Target, an Imm51 family immunity protein from Actinomycetes: MVDQNALAPFVLIEQETAPGTFELVLYDGDMEEVEDTFHALNAEGHGHGWEGLAQSVVKAQMPEISNHLHFTSEAGTFVVTSNALSALQRLATVLHAAFHRRTLLHELIRNADPDLLPR
Starting binder, a nanobody: QVQLQESGGGLVQAGGSLRLSCAVSGSISRIHAMDWYRQAPGKQRELVASLNSRGRTYYADSVKGRFTITRDNAKNTVYLQMNSLKPEDTAVYYCHAIVQLPGSTLGARRYWGQGTQVTVSS

Structure prediction before any mutation:
């Protein structure tokens, strides 16, 4: 079903109190590995920065899922919640690829909506 | 059943120190992260410190340099060493963990401790 290793370092969470509601989380300690790519483009590379990037990806590539996503990130964590697992998995696929491929991450940050990801 | 048990809270004068502990018990496959949150009266709960399974840490700016999160892997216990405490640190401190249960094909689960009160008097 869900392979946590295929999403690493992102973690998929199912809410205990609301079955069928899921969260995708990335912690600041992992964001630090790729922070330099954000910094090179004068962008924040922590929880709010990843949120702005994720929102830009949704707007540009999969706008039809936007209404299913709720972002509650802090500086220390990127967090997005959805009751549509497939929507969350589509976003996770892109963000996971960006985390592991510096050239893709660089391109996504460079093209991000400046209203969502200030630089 | 997974349970988080906090200890170490209390009353301390400004400038003092406390060490919080949180032990995870129950049947678990993996702990993805262990964190400390705090909530002061009338405020939203905030992430104070985190430690993920890769040993990476995070600290809120308001506590950086004063607080240290560590883990004893043998005991599945996380600690928060709080030094140079200020009245602004007064809050209920909650242990939080993201845990993978044995045999689950679903996502991980969030667990919270009951909270422990920290009061810093001026």
């Amino acid at each position: 079903m869900v392979d946590q290793n295929a999403l690493a370092p992102f973690v998929l969470i199912e809410q205990e109190t609301a079955p069928g509601t899921f969260e995708l989380v990335l912690y600041d300690g992992d964001m630090e590995e790729v922070e330099d790519t954000f910094h090179a483009l004068n962008a924040e590379g922590h929880g709010h920065g990843w949120e702005g990037l994720a929102q830009s990806v949704v707007k540009a590539q999969m706008p039809e899922i936007s209404n299913h996503l709720h972002f509650t990130s802090e500086a220390g964590t990127f967090v997005v919640t959805s009751n549509a697992l497939s929507a969350l998995q589509r976003l996770a696929t892109v963000l996971h690829a960006a985390f592991h491929r510096r050239t893709l991450l660089h391109e996504l940050i460079r093209n991000a909506d400046p209203d969502l990801l200030p630089r | 059943q997974v349970q988080l048990q906090e200890s170490g809270g209390g009353l301390v004068q400004a400038g003092g120190s406390l060490r919080l502990s949180c032990a995870v018990s129950g049947s678990i496959s993996r702990i993805h992260a262990m964190d400390w949150y705090r909530q002061a009266p009338g405020k939203q709960r905030e992430l104070v410190a985190s430690l993920n399974s890769r040993g990476r840490t995070y600290y809120a700016d308001s506590v950086k340099g004063r607080f240290t999160i560590t883990r004893d892997n043998a005991k599945n216990t996380v600690y928060l060493q709080m030094n140079s405490l200020k009245p602004e640190d007064t809050a209920v401190y909650y242990c939080h963990a993201i845990v993978q249960l044995p045999g689950s094909t679903l996502g991980a689960r969030r667990y919270w401790g009951q909270g422990t009160q920290v009061t810093v008097s001026s």

Where does this nanobody sit? Its CDR3 lies along target strands holding V11, L12, I13, E14, F22 and E23, with the target's Q4 and N5 close by. Its CDR2 faces an acidic stretch, D28 to E33, and the loop at G76. Between them, the binder's D35 and S50 meet the target's Y27. Both the structures and the outcomes below are computed; nothing here has been measured at the bench.

Each variant is compared with the parent sequence, the best design so far. At first, that is the starting binder.

### R54P/L106G/R110K

Is this triple replacement predicted to hold the target more firmly than the parent sequence does? In the parent, R54 in CDR2 forms salt bridges with the target's D30 and E33. In CDR3, L106 just grazes E14, while R110 rests on I13 and pairs with E23.

No, far less firmly, by prediction, so the parent stays. The model settles on no dependable placement for the new side chains, so contacts cannot explain the drop. Proline and glycine do give up a charge and a hydrophobic side chain, but the three effects cannot be separated.

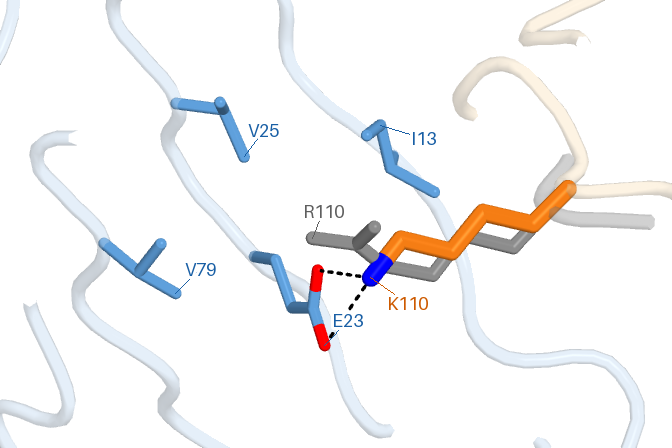
Close-up of R110K, with the old side chain gray, the new one orange, and the target's I13, E23, V25 and V79 blue. Each close-up shows one of several predicted models, with close polar atoms joined by dashes; the text counts only contacts that most of the models share.

### R54G

Now R54 is replaced alone. Is losing its salt bridges with the target's D30 and E33 bad news for the predicted binding?

Yes, it is bad news: the predicted binding is plainly worse, and the parent stays. G54 keeps no steady contact with the target. The likely reason is charge, since glycine has no side chain with which to answer two acids.

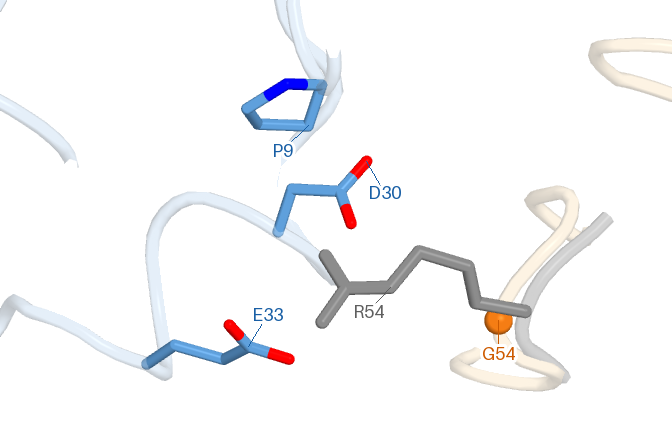
Close-up of R54G, with the target's P9, D30 and E33.

### D35I/R56P/Y58F

What does this trio do to predicted affinity? D35, in CDR1, hydrogen-bonds to the target's Y27. R56, in CDR2, lies on G29 and forms a salt bridge with E33. Its neighbor Y58 covers D28 and G76.

Predicted affinity falls heavily, and the parent stays. No trustworthy placement emerges for any of the three. Isoleucine cannot hydrogen-bond through its side chain and proline carries no charge, so lost polar contacts may contribute, but no single replacement can be blamed.

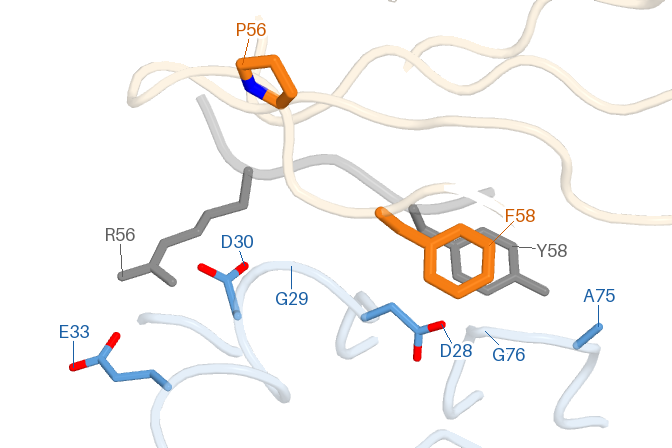
Close-up of Y58F and R56P, with the target's D28, G29, D30, E33, A75 and G76.

### T57R/G107L

Would this variant be expected to outcompete the parent sequence for the target? T57, in CDR2, only skims the target's G29 and E32. G107, in CDR3, has slight contact with Q4, L12, I13 and E14.

Plausibly it would: the model predicts better binding, and both replacements carry forward into a new parent. L107 now lies against the target's L12, E14 and F22, while R57 still merely skims G29. Nearby, T105 gains a backbone-to-backbone hydrogen bond with Q4, and L106 reaches L12. Leucine probably helps by offering a hydrophobic surface to L12 and F22, though the pair was tested together.

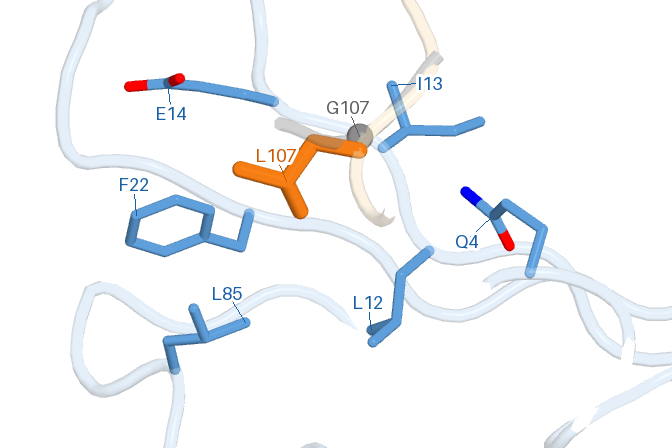
Close-up of G107L, with the target's Q4, L12, I13, E14, F22 and L85.

### Y58S/L107Q

Does this variant lose predicted affinity? Y58 covers the target's D28 and G76, and the newly installed L107 rests on L12, E14 and F22.

Yes, a great deal is lost, according to the model, and the parent stays. S58 keeps D28 but not G76. Q107 gains a hydrogen bond to E14 and keeps F22, yet gives up L12. Elsewhere, S50 loses Y27, and R54 loses its packing against P9 and D30. Serine's smaller size and glutamine's polarity both plausibly hurt, in unknown shares.

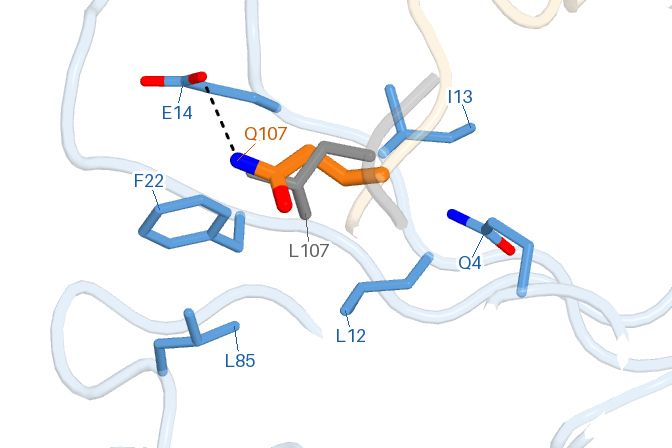
Close-up of L107Q, with the target's Q4, L12, I13, E14, F22 and L85.

### Y111K

Y111, near the end of CDR3, has only a passing contact with the target's E16. Is lysine there predicted to grip the target more firmly than the parent does?

Yes, far more firmly, the model predicts, and Y111K joins the parent sequence. K111 lies along E16 and forms a salt bridge with it. As this is the only replacement, the predicted gain belongs to it, and opposite charges are the likely reason.

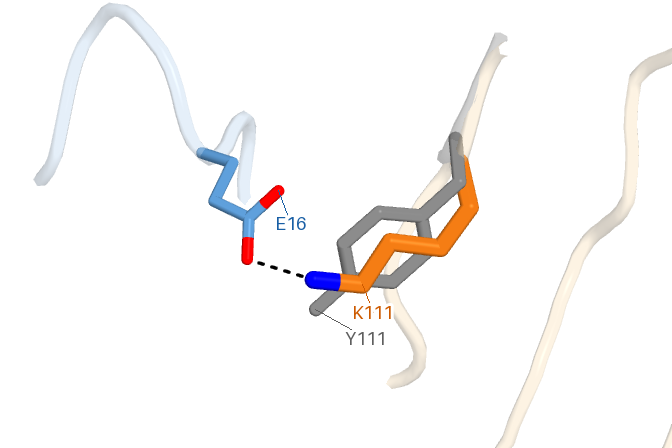
Close-up of Y111K, with the target's E16.

### H32Y/T105I/L107S

Is this trio bad news for the binder's predicted affinity? H32, in CDR1, touches the target's Q4 and V11. T105 shares a backbone-to-backbone hydrogen bond with Q4, and L107 covers L12, E14 and F22.

It is very bad news, by prediction, and the parent stays. Y32 gains a hydrogen bond to N5 and keeps V11, and I105 keeps its backbone bond. S107, however, is left with only glancing contacts. R54 and R56 also lose their packing against D30. The small, polar serine is a reasonable suspect, though not an isolated one.

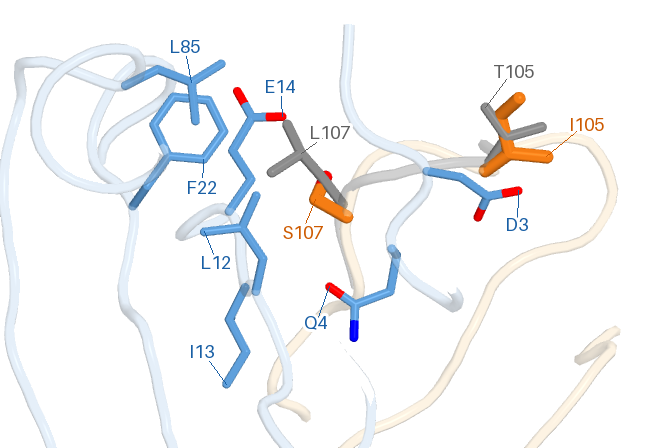
Close-up of L107S and T105I, with the target's D3, Q4, L12, I13, E14, F22 and L85.

### R109H

What happens to predicted affinity when R109 alone changes? This CDR3 arginine lies on the target's E14 and forms a salt bridge with it.

Predicted affinity decreases plainly, and the parent stays. H109 hydrogen-bonds to the backbone of E14 and leans on E16, but the salt bridge is gone. Histidine is often uncharged near neutral pH, so it is probably a weaker partner for an acid.

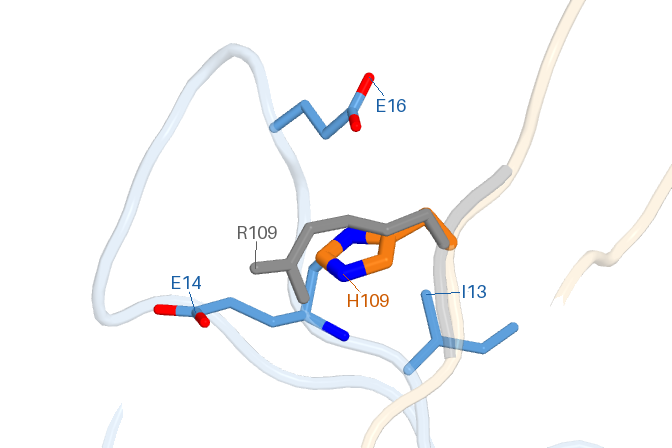
Close-up of R109H, with the target's I13, E14 and E16.

### R110D

Would this variant be expected to outcompete the parent? R110 rests on the target's I13 and E23, and pairs with E23 by charge.

Plausibly it would lose, and by a wide margin in the model, so the parent stays. D110 still touches I13 and hydrogen-bonds to the backbone of E16, but its link to E23 disappears. The inference is simple: an acid facing an acid should repel where arginine attracted.

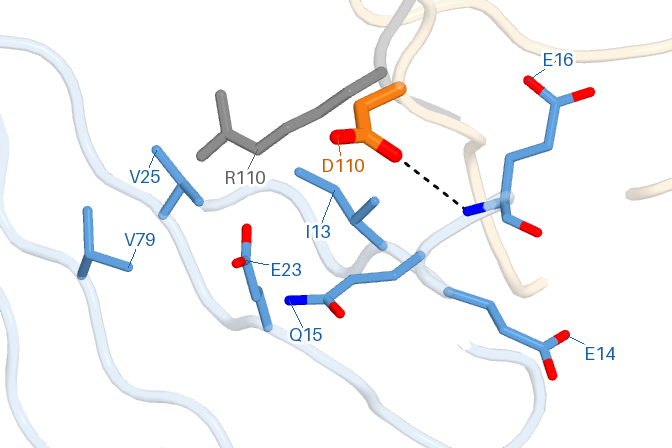
Close-up of R110D, with the target's I13, E14, Q15, E16, E23, V25 and V79.

### Y58L

Does replacing Y58 alone cost predicted affinity? In the current parent, this tyrosine spans the target's D28, A75 and G76.

Yes, the predicted loss is large, and the parent stays. L58 keeps only D28. The binder's L47 also lets go of G76, and D35 and S50 lose their packing against Y27. Leucine is hydrophobic but smaller and not aromatic, so it probably cannot cover the same surface.

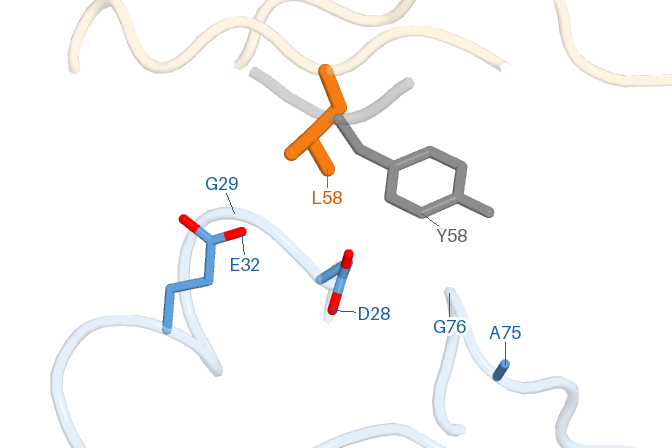
Close-up of Y58L, with the target's D28, G29, E32, A75 and G76.

### R54V/H96Y/R109M

Is the target predicted to be held more firmly with these three replacements? R54 touches P9 and forms salt bridges with the target's D30 and E33. H96, in CDR3, just grazes Y27, and R109 pairs with E14.

No, far less firmly, in the model's estimate, and the parent stays. No placement of the new side chains can be relied on. Still, valine and methionine remove two positive charges that faced acids, which probably matters. The part played by H96Y remains unknown.

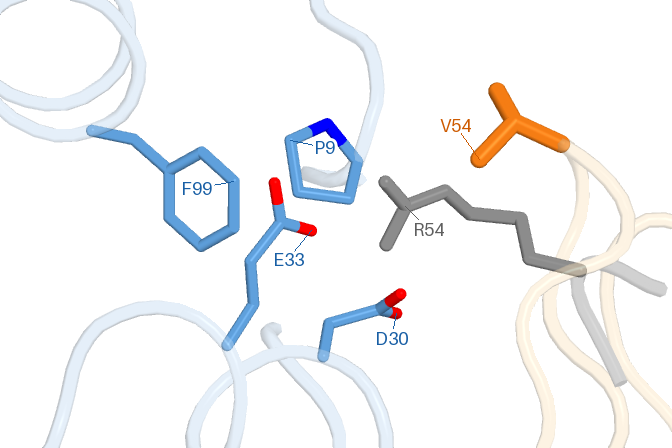
Close-up of R54V, with the target's P9, D30, E33 and F99.

### D35E/Y58R

Is this pair bad news for predicted binding? D35 hydrogen-bonds to the target's Y27, and Y58 covers D28, A75 and G76.

Yes, severely so, by prediction, and the parent stays. E35 hardly meets Y27, even though it keeps the acid. R58 gains a salt bridge with D28 but loses A75 and G76, and A33, L47 and S50 lose contacts too. A new charge pair evidently does not make up for the rest. Aspartate and glutamate differ in length, which may explain the poorer contact with Y27.

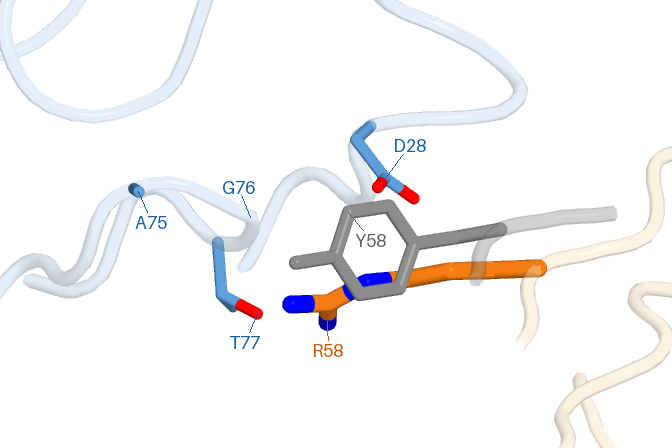
Close-up of Y58R, with the target's D28, A75, G76 and T77.

### L106F/A108G/R109P

How does this CDR3 trio affect predicted affinity? L106 lies against the target's D3 and L12, and its backbone hydrogen-bonds to Q4. A108 shares backbone-to-backbone hydrogen bonds with L12 and E14. R109 forms a salt bridge with E14.

Predicted affinity drops sharply, and the parent stays. The modelled placements are too uncertain to interpret. Proline does remove the charge that met E14, but the other two replacements may matter as much.

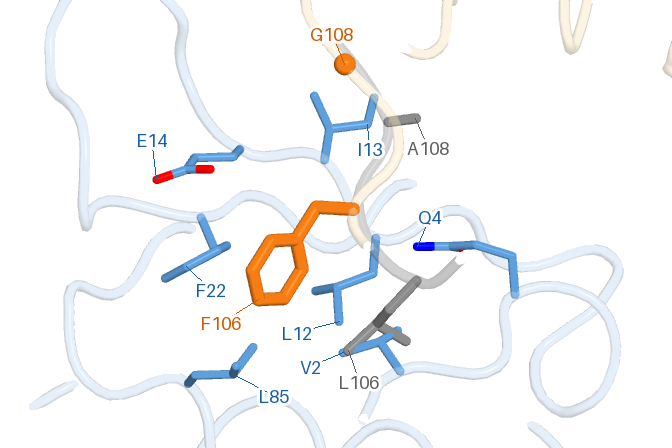
Close-up of L106F and A108G, with the target's V2, Q4, L12, I13, E14, F22 and L85.

### R110Y

R110 rests on the target's I13 and E23, with a salt bridge to E23. Would a variant with tyrosine here be expected to outcompete the parent?

Plausibly not; it is predicted to lose badly, and the parent stays. Y110 still covers I13 and E23, and even hydrogen-bonds to E23. What goes missing is the salt bridge, along with K111's packing against E16 and L47's against G76. Tyrosine's lack of positive charge is the likeliest reason.

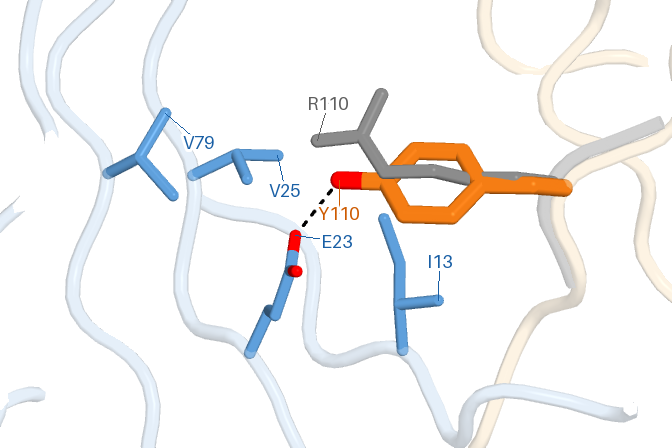
Close-up of R110Y, with the target's I13, E23, V25 and V79.

### A33G/R54K/T105I

Does this trio lose predicted affinity? A33, in CDR1, rests on the target's Y27. R54 touches P9 and pairs with D30 and E33, and T105 holds Q4 through its backbone.

No, the model predicts a plain gain, and all three replacements enter the parent sequence. K54 keeps the salt bridge with E33 but not the one with D30. G33 only brushes Y27, and I105 keeps its backbone bond. Elsewhere, L47 gains a backbone hydrogen bond to E74 and reaches T77, N52 meets Y27, and R56 gives up E33. With contacts both won and lost, the list does not settle the cause. It does fit a need for positive charge at 54.

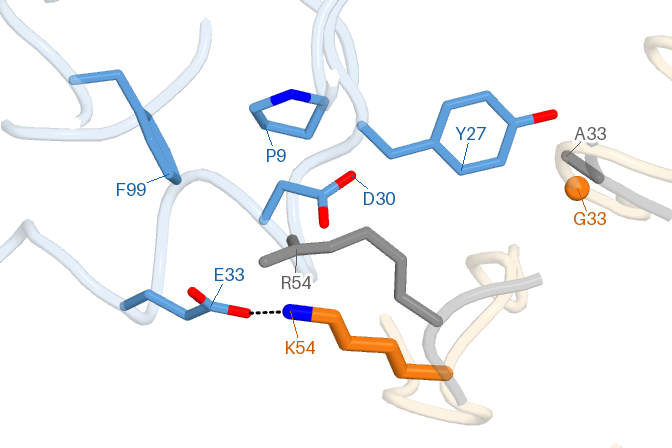
Close-up of R54K and A33G, with the target's P9, Y27, D30, E33 and F99.

### G33N/L106I/R109N

Is the target now predicted to be gripped more firmly? G33 brushes Y27. L106 covers D3 and L12, with a backbone hydrogen bond to Q4. R109 lies on E14 and E16 and pairs with E14.

No, less firmly, by prediction, and the parent stays. N33 makes fuller contact with Y27, but I106 shifts to M1, losing its earlier partners. N109 hydrogen-bonds to the backbone of E14 without a salt bridge. Asparagine's missing charge is a likely contributor, though not a proven one.

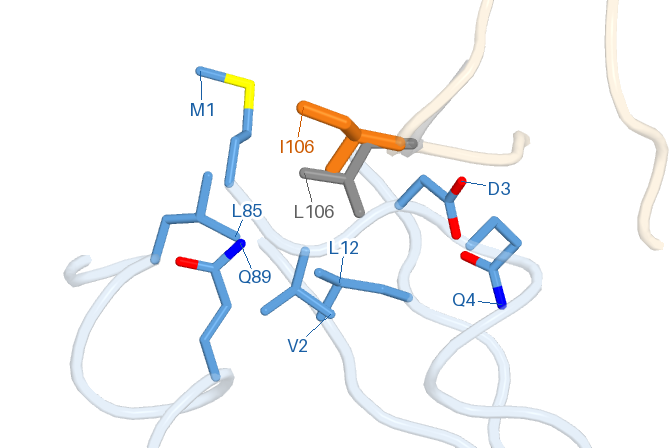
Close-up of L106I, with the target's M1, V2, D3, Q4, L12, L85 and Q89.

### N52W/A108F

Is placing two large aromatics bad news for predicted binding? N52, in CDR2, touches Y27 and G29 and hydrogen-bonds to the target's D30. A108 bonds backbone to backbone with L12 and E14.

Yes, very bad news, in the model's view, and the parent stays. W52 keeps only G29. F108 retains the backbone bonds and adds N5 and V11, yet the whole pose shifts and D35 loses Y27. Bulk is the probable problem, though which aromatic causes the shift is unclear.

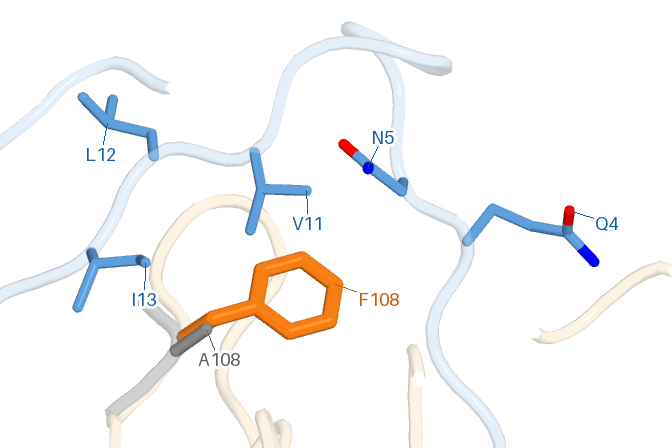
Close-up of A108F, with the target's Q4, N5, V11, L12 and I13.

### S50M/R109N

What does this pair do to predicted affinity? S50, in CDR2, rests on the target's Y27, and R109 pairs with E14 while touching E16.

Affinity is predicted to fall steeply, and the parent stays. M50 still meets Y27, but D35 loses both its hydrogen bond and its packing there, and L47 loses E74. N109 is left skimming I13 and E14. Lost charge at 109 and added size at 50 may both contribute.

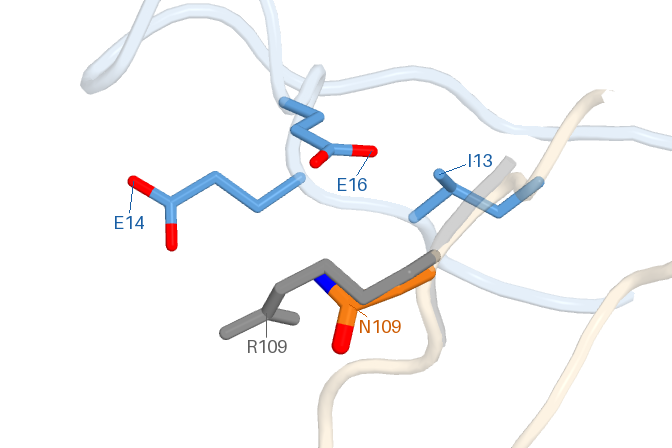
Close-up of R109N, with the target's I13, E14 and E16.

### What the target asks for

The parent sequence left standing is the best design overall, predicted to bind far better than the start. It carries A33G, R54K, T57R, T105I, G107L and Y111K.

Final binder: QVQLQESGGGLVQAGGSLRLSCAVSGSISRIHGMDWYRQAPGKQRELVASLNSKGRRYYADSVKGRFTITRDNAKNTVYLQMNSLKPEDTAVYYCHAIVQLPGSILLARRKWGQGTQVTVSS

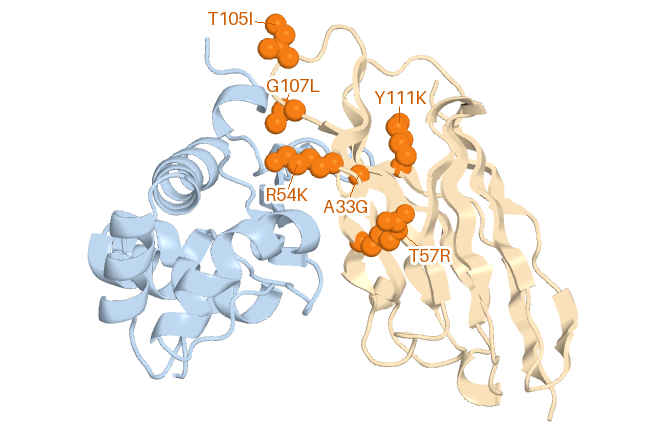
The whole final complex, with the target pale blue, the binder pale orange, and the side chains that differ from the start as orange spheres.

So what does this target want? Above all, the predictions favor positive charge opposite its acids. Position 111 wants lysine for E16, the clearest single predicted gain. Position 110 wants arginine for E23: aspartate and tyrosine are each predicted to lose there alone, while lysine was tried only in company. Position 109 wants arginine for E14, since histidine alone is predicted to be worse and every other substitute sits in a losing combination. Position 54 wants a positive side chain near E33; glycine alone is predicted to be worse, and lysine appears in a winning trio.

Position 58 wants tyrosine, to cover D28, A75 and G76. Leucine alone is predicted to lose there, and even arginine's salt bridge does not rescue its pair. Position 107 appears to want a hydrophobic side chain such as leucine against L12 and F22, though every test there came with other replacements.

More tentatively, the predictions favor keeping D35 and S50 near Y27, N52 near D30, and L106 and A108 along the strand edge, because every variant that changes them loses in combination. Position 105 seems tolerant, as its contact runs through the backbone. What should be avoided? The predictions disfavor acids or uncharged side chains facing E14, E23 or E33, small or polar ones at 107, and bulky newcomers at 50, 52 or 108, with that last caution resting on combined replacements only.